Side-chain preferences of a minibinder against a Chloroflexota DUF6036 domain-containing protein

The binder covered a mostly hydrophobic surface of this DUF6036 domain-containing protein, where helices and loops present aromatic, leucine and methionine side chains among charged and polar neighbours.

Target sequence: MRAKEIEKYLSQLGQELTRQGIQHPIHVLLIGGAYMMLLAKAPRTTNDIDIFWLEEGEAFQQALYTLRDSVQTIAQRHALPPNWFNYLTQMLLYDQVIIPKGKLWKRYGPLSIYIPPKEYILALKILAGREKDIDDCAILLPQTKIKTRQQAQQLLDQYILPQAQQENAEQIEYALDELFGRQ

Starting binder, 93 residues: SDFDFDELYTKMGVLTEDIQVEVLESGDKKLAELYIKLLKALRNLLKDGIVKGHKEFKSVLEELMPYVSEKKREQIKEVIKNLEKAVEVKRRQ

Structure prediction before any mutation:
């Protein structure tokens, strides 16, 4: 998916949610590669749109089937992966990160897309620590106020739980070394 | 060369999502507990690779079987079979 295709599919998803008769608006936080393409001007493509649900409990449960069915309908229409709009990252990070308050970016019918600060996405990319994530950090870093390794560590302490930092210490240190040099 | 690892990882993710739906529908506390174990096992598998992580993931899936539908049991068996094949392919590198 390219940047203009992402917005096209989100628009169609909003229309499908309305057609399916969704009873409550859905609020999601945009992260991952789609964030990089749309908000940080990263020159690449992505196969999926990663989100965090901002609904919890009963509101999440009530929306789940309608969202899943609508996502699958768009996937079939455009030959996309069945999980092209997914919350898998949230399922895997449920005990590792804090989810910040975002700001409204765009509304697609009953679907409201929120965005976190670029600093939050930087923290998630440092935590992931893969080469492609470090490349994304290099794109993000000039667009943030983070200039030093110490500032990046303070950012991790704000958003990444202490146990998660310990469990991922090697990949975090690797990312920080690549971005700021070894200490 | 002929094994589709991307398809395997996609099927593992879809299975995990389908089990989450069953947890939400049933409200079964034991299934919910096992689902949390499954998430941790999947995270470890994705971090450490399939050779190191497959035993824990398989073990949790097998523990889940009494608490899910027959359709889910068939999905679990297929995923375990494909995961074991993928491990054999990786070990022959």
């Amino acid at each position: 998916m390219r940047a203009k295709e992402i917005e096209k599919y989100l628009s169609q998803l909003g229309q499908e949610l309305t057609r399916q008769g969704i009873q409550h608006p859905i609020h999601v936080l945009l992260i991952g590669g789609a964030y990089m393409m749309l908000l940080a001007k990263a020159p690449r493509t992505t196969n999926d749109i990663d989100i965090f649900w901002l609904e919890e409990g009963e509101a999440f449960q009530q929306a789940l089937y309608t969202l899943r069915d609508s996502v699958q309908t768009i996937a079939q229409r455009h030959a996309l992966p069945p999980n092209w709009f997914n919350y898998l990252t949230q399922m895997l990070l449920y005990d590792q990160v804090i989810i910040p308050k975002g700001k409204l970016w765009k509304r697609y019918g009953p679907l409201s897309i929120y965005i976190p600060p670029k600093e939050y996405i930087l923290a998630l990319k440092i935590l992931a620590g893969r080469e492609k994530d470090i490349d994304d950090c290099a794109i993000l870093l000039p667009q943030t106020k983070i200039k030093t390794r110490q500032q990046a560590q303070q950012l991790l302490d704000q958003y990444i739980l202490p146990q998660a930092q310990q469990e991922n210490a090697e990949q975090i240190e690797y990312a920080l070394d690549e971005l700021f040099g070894r200490q | 060369s002929d094994f589709d690892f991307d398809e395997l990882y996609t099927k593992m993710g879809v299975l995990t999502e389908d089990i989450q739906v069953e947890v939400l529908e049933s409200g079964d506390k034991k299934l919910a507990e096992l689902y949390i174990k499954l998430l941790k096992a999947l995270r470890n598998l994705l971090k450490d690779g399939i050779v190191k992580g497959h035993k824990e993931f398989k073990s949790v899936l097998e523990e889940l079987m009494p608490y899910v539908s027959e359709k889910k049991r068939e999905q679990i068996k297929e995923v375990i079979k494909n995961l074991e094949k993928a491990v054999e392919v990786k070990r022959r590198q």

All structures and outcomes here were computed, and none was checked by experiment.

On the binder's first helix, Asp18 formed a salt bridge with target Arg68, Val21 and Glu25 met target Tyr65, and Leu24 lay against target Phe60 and Gln61. On its second helix, Ile36, Leu39 and Leu42 covered target Met91, Leu92 and Tyr94, while binder Arg43 paired with target Asp95. Each variant was made from, and compared with, the working design, meaning the best binder so far.

1. Glu17→Asp sharply reduced predicted binding. The glutamate had only grazed target Arg68 and Tyr87, yet the variant could not be placed reliably. The charge was the same, so shorter reach or aspartate's weaker helix preference may have mattered.

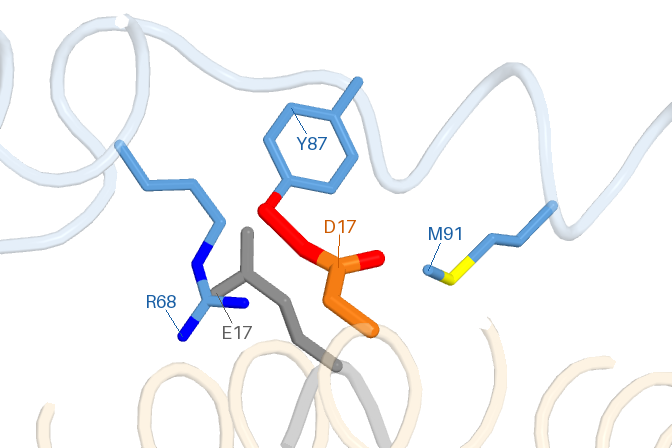
Glu17→Asp near target Arg68, Tyr87 and Met91, with the old side chain gray, the new one orange and target residues blue. Only one of the repeated predictions is pictured each time, with dashes for its possible hydrogen bonds; the text follows the consensus of the predictions, so the two can differ.

2. With Gln20→Val/Arg43→Val, predicted binding was greatly reduced, and no dependable pose emerged. Binder Gln20 had made little contact, but Arg43 had supplied its salt bridge, a hydrogen bond to the target's Leu92 backbone and packing against target Leu92 and Gln96. Valine cannot replace those polar interactions, though either mutation could have been responsible.

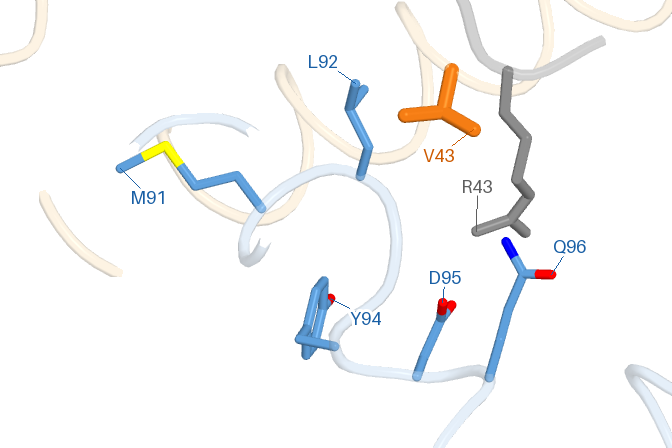
Arg43→Val beside target Leu92, Asp95 and Gln96.

3. Leu39→Tyr/Lys47→Leu strongly reduced modelled binding, leaving the binder's placement uncertain. Its Leu39 had rested against target Met91 and Tyr94, and its Lys47 had skimmed target Glu167, Asn168 and Gln171. Tyrosine may have fitted poorly, or leucine may have been unsuited to that polar patch.

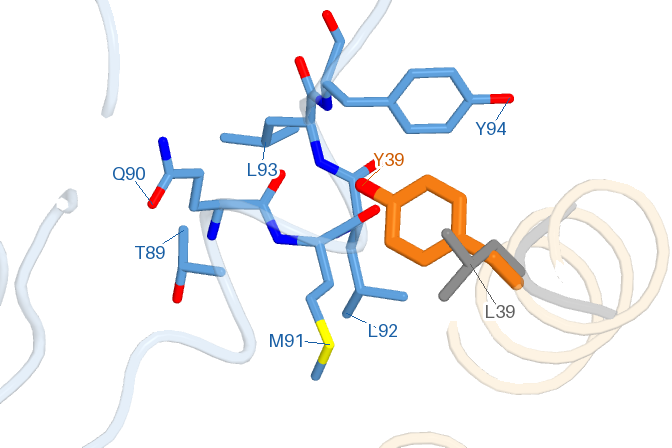
Leu39→Tyr, overlaid on the earlier pose, near target Met91, Leu92 and Tyr94.

4. Val21→Tyr/Arg92→Lys greatly improved predicted binding, and both mutations entered the working design. Valine had reached only target Tyr65, whereas tyrosine also lay against target Leu64 and Arg68. Binder Glu17 gained hydrogen bonds to the target backbone at Tyr87 and Leu88, and binder Val14 met target Pro82. Position 92, on the binder's fourth helix, made no lasting contact before or after. The ring's broader coverage is a plausible explanation, but the mutations were not separated.

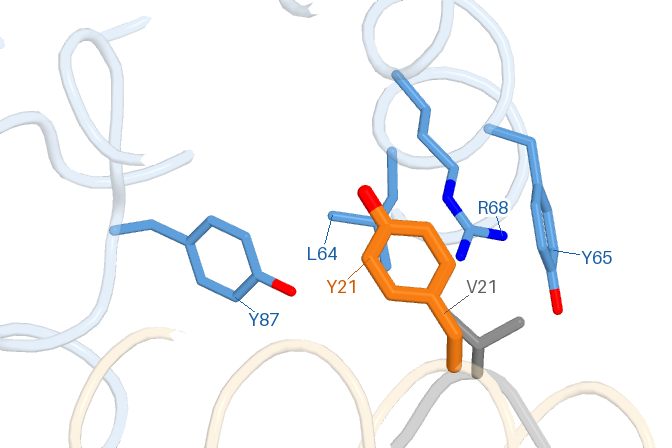
Val21→Tyr among target Leu64, Tyr65, Arg68 and Tyr87.

5. Leu39→Tyr alone reduced predicted binding by a wide margin. The binder adopted a different pose, with position 39 leaving target Met91 and Tyr94 for Leu92. Apparently the original arrangement accommodated leucine better than a large, hydroxyl-bearing ring.

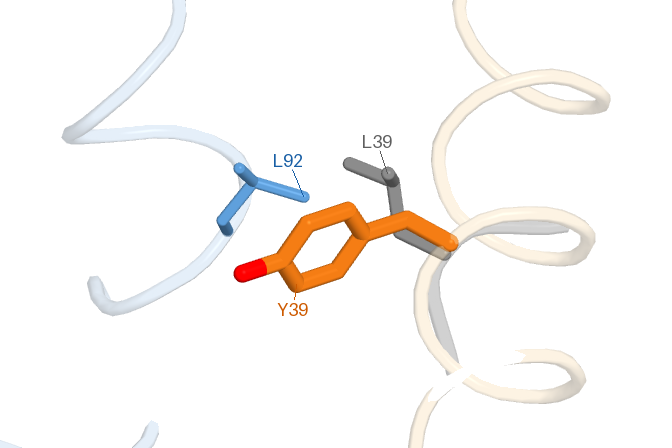
Leu39→Tyr beside target Leu92, with the old binder overlaid on the new pose.

6. For Glu25→Trp/Leu39→Tyr, computed binding was heavily reduced. The pose changed again, with binder Tyr39 on target Leu92. Position 25 exchanged target Tyr65 for Trp53, Leu64, Leu67, Arg68, Val71 and Phe85, and made a backbone hydrogen bond to target Arg68. Even this extensive contact did not rescue a binder carrying Tyr39.

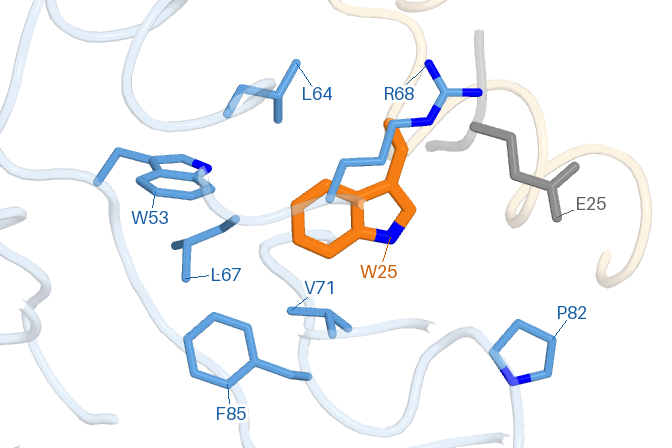
Glu25→Trp near target Trp53, Leu64, Arg68 and Phe85, with the old binder overlaid on the new pose.

7. Leu24→His/Arg43→Tyr left predicted binding much reduced, without a trustworthy pose. Binder Leu24 had touched target Gln61, and binder Arg43 had paired with target Asp95. Losing the positive charge is a likely cost, although histidine's share is unknown.

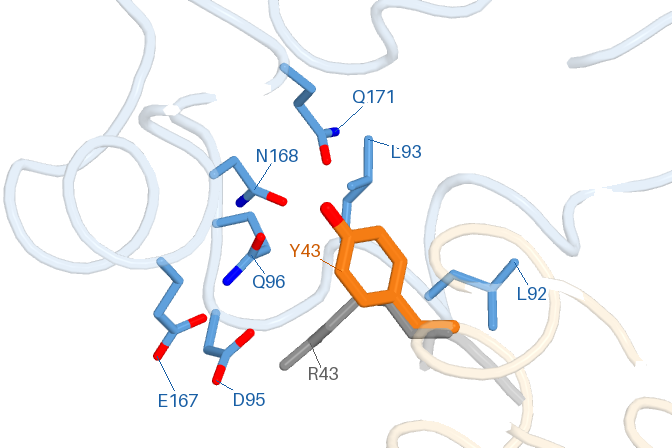
Arg43→Tyr, superimposed on the earlier pose, near target Leu92, Asp95 and Gln96.

8. Gly13→Val caused a large reduction in predicted binding. On the first helix, valine pressed against target Leu88, which glycine had scarcely reached. However, binder Thr16 lost that same leucine, binder Val14 lost target Asn83, and binder Glu17 lost its hydrogen bond to target Tyr87. The added bulk probably displaced its neighbours from the target loop.

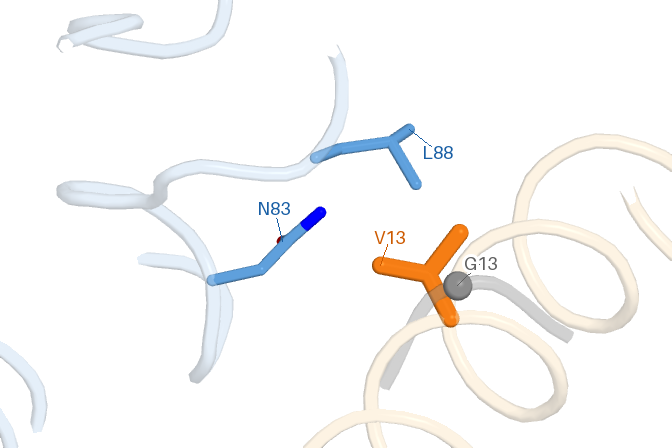
Gly13→Val with target Asn83 and Leu88.

9. After Glu25→Leu/Leu42→Val, modelled binding was severely reduced. The positions kept their respective target partners, Tyr65 and Leu92, but binder Glu17 lost its hydrogen bonds to the target backbone and binder Leu24 left target Gln61. Either mutation may have shifted how the first helix sat.

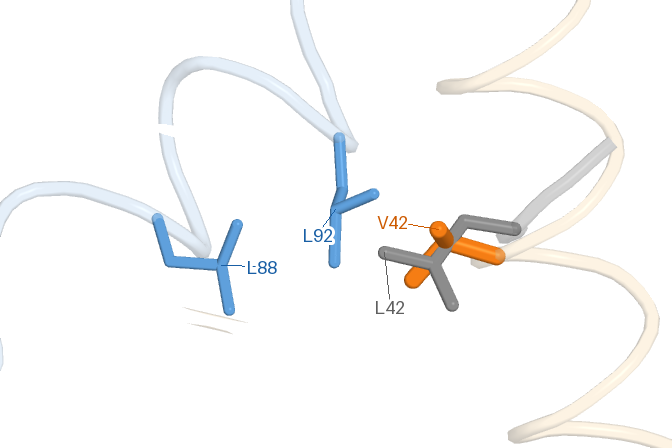
Leu42→Val near target Leu88 and Leu92.

10. Tyr21→Lys steeply reduced predicted binding and yielded no reliable complex. The ring had spanned target Leu64, Tyr65 and Arg68. Lysine lacks that flat surface and would bring positive charge toward the arginine, both plausible penalties.

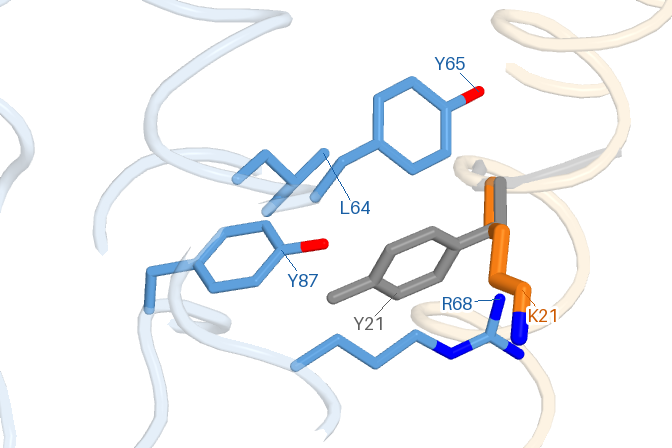
Tyr21→Lys, overlaid on the earlier pose, among target Leu64, Tyr65 and Arg68.

11. With Leu39→Phe, predicted binding was greatly reduced. Phenylalanine still touched target Met91 and Tyr94, while binder Gln20 lost contact with that methionine. This hardly explains so large an effect, but it suggests that tyrosine's problem here went beyond its hydroxyl to the ring's size or shape.

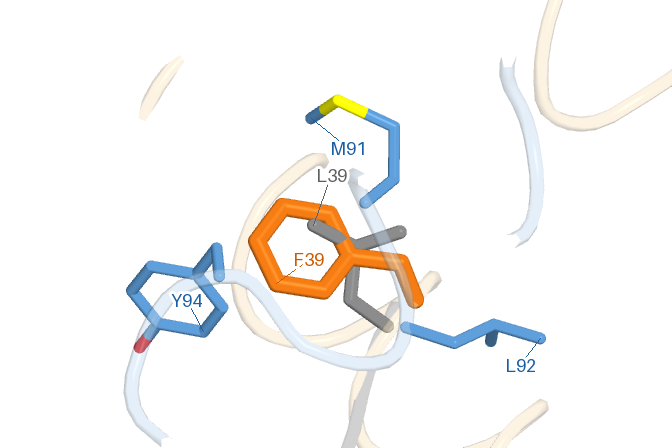
Leu39→Phe beside target Met91, Leu92 and Tyr94.

12. Leu24→Arg sharply reduced computed binding, and the binder had no well-defined placement. Leucine had leaned on target Gln61. A long, charged side chain may be awkward there, though that modest contact leaves the cause unclear.

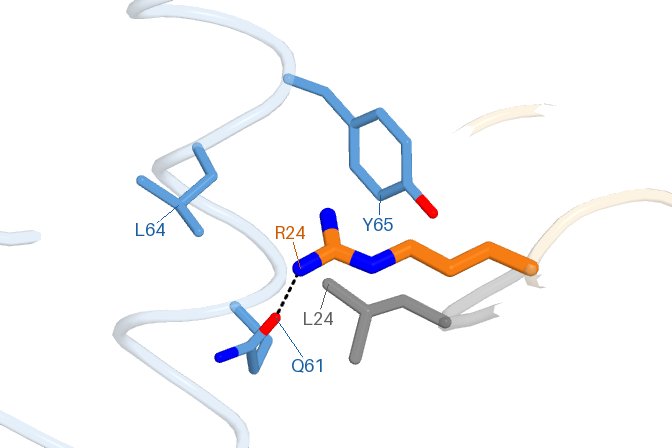
Leu24→Arg near target Gln61, Leu64 and Tyr65.

13. Lys40→Gln/Arg43→Met strongly reduced predicted binding, with no credible pose. Binder Lys40 had only brushed target Tyr94 and Asp95. Methionine keeps much of arginine's length but cannot form its salt bridge, consistent with a need for charge at position 43, although the accompanying mutation also removed a positive charge.

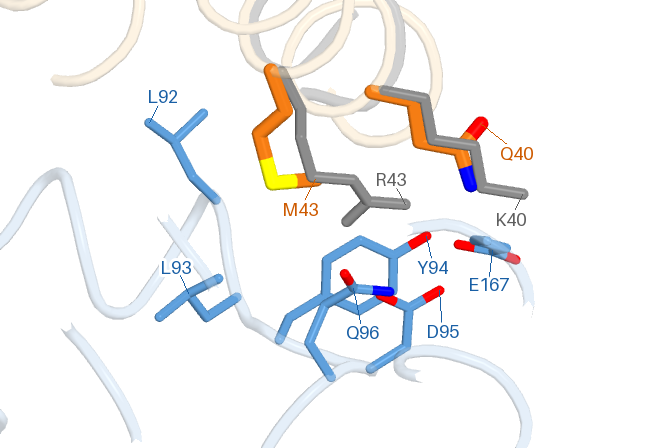
Lys40→Gln/Arg43→Met, superimposed on the earlier pose, near target Leu92, Tyr94, Asp95 and Gln96.

14. Tyr21→Arg reduced predicted binding, though less than lysine had. Arginine still covered target Leu64, Tyr65 and Arg68, perhaps because its flat end partly mimics a ring, but it put like charge near target Arg68. Binder Glu17 lost its hydrogen bonds to the target backbone, and binder Val14 left target Pro82. New packing between binder Thr16 and target Met91, and a hydrogen bond from binder Glu25 to target Tyr65, did not compensate.

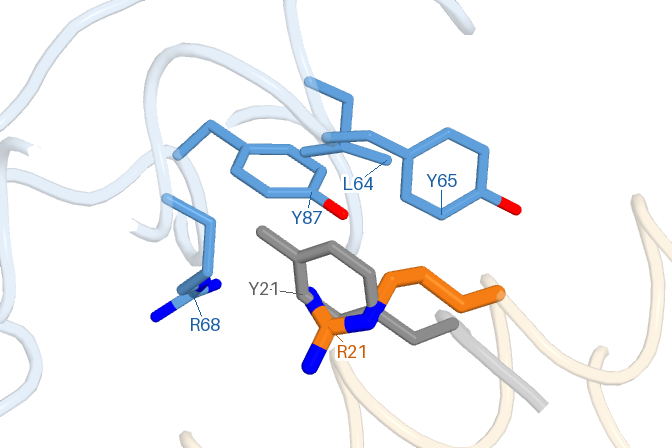
Tyr21→Arg among target Leu64, Tyr65, Arg68 and Tyr87.

15. Gln20→Phe improved predicted binding and was carried into the working design. Glutamine had hydrogen-bonded to target Tyr87 and touched both it and Met91. Phenylalanine gave up the bond, kept those partners and extended to target Phe60 and Leu64. Filling this hydrophobic cluster apparently outweighed the loss of contacts from binder Val14, Leu24 and Leu39 to target Pro82, Gln61 and Tyr94, respectively.

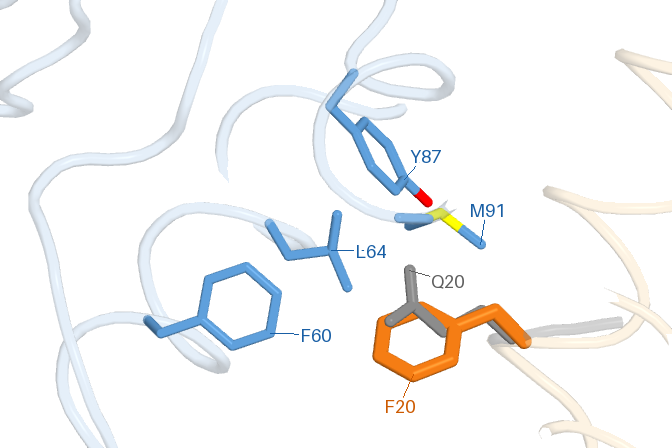
Gln20→Phe with target Phe60, Leu64, Tyr87 and Met91.

16. For Tyr21→Glu/Leu39→Gln, modelled binding was drastically reduced, and no convincing pose remained. The mutations replaced the ring over target Leu64, Tyr65 and Arg68 and the leucine on target Met91 with more polar groups. Any attraction between glutamate and target Arg68 was presumably too weak to offset the lost packing.

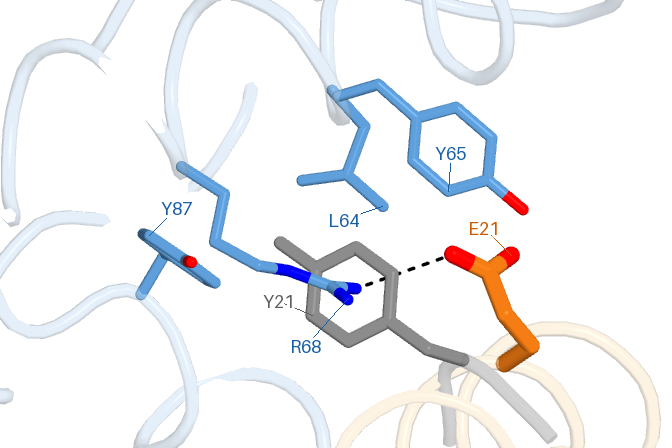
Tyr21→Glu near target Leu64, Tyr65 and Arg68.

17. Thr16→Val left predicted binding essentially unchanged and was not kept. These similarly shaped side chains both rested on target Leu88, suggesting that the hydroxyl mattered little. Binder Glu17 lost its hydrogen bond to the target's Tyr87 backbone without evident cost.

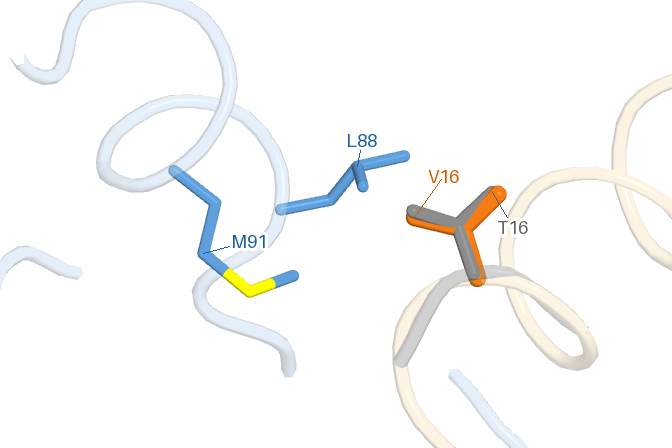
Thr16→Val beside target Leu88 and Met91.

The best design overall was variant 15, carrying Gln20→Phe/Val21→Tyr/Arg92→Lys. Its interface was modelled with confidence, and its predicted binding was greatly improved over the start.

Final binder: SDFDFDELYTKMGVLTEDIFYEVLESGDKKLAELYIKLLKALRNLLKDGIVKGHKEFKSVLEELMPYVSEKKREQIKEVIKNLEKAVEVKRKQ

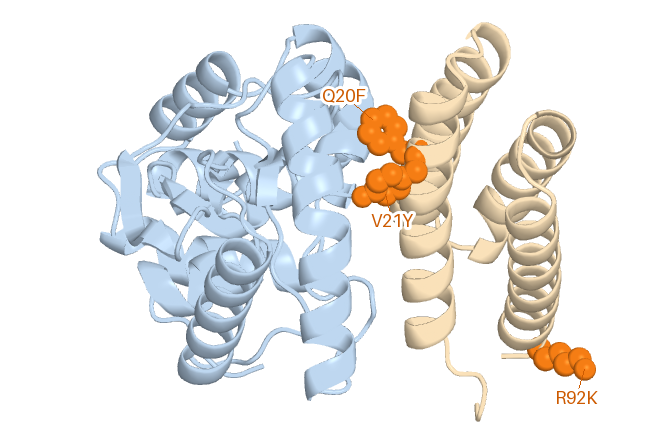
The final complex, with the target pale blue, the binder pale orange and side chains that differ from the start as orange spheres.

On the binder's first helix, the predictions favored neighbouring aromatics: Phe20 against target Phe60, Leu64, Tyr87 and Met91, and Tyr21 across target Leu64, Tyr65 and Arg68. Beside the target's Tyr87 and Leu88, they preferred glycine to valine at binder position 13 and glutamate to aspartate at 17, where the longer side chain reached the target backbone. Position 16 accepted threonine or valine.

On the second helix, the favored design kept aliphatic Ile36, Leu39 and Leu42 against target Tyr94, Met91 and Leu92, respectively, with binder Tyr35 also on the methionine. Binder Arg43 paired with target Asp95, and binder Lys47 hydrogen-bonded to the target's Glu167 backbone. Keeping positions 42, 43 and 47 looks prudent, though each was only mutated alongside another residue.

The predictions argued against aromatics at binder position 39, positive charge at 21 and arginine at 24. They also favored judging a larger side chain by the whole interface, since extra local contact sometimes came with a shifted pose or costly losses nearby.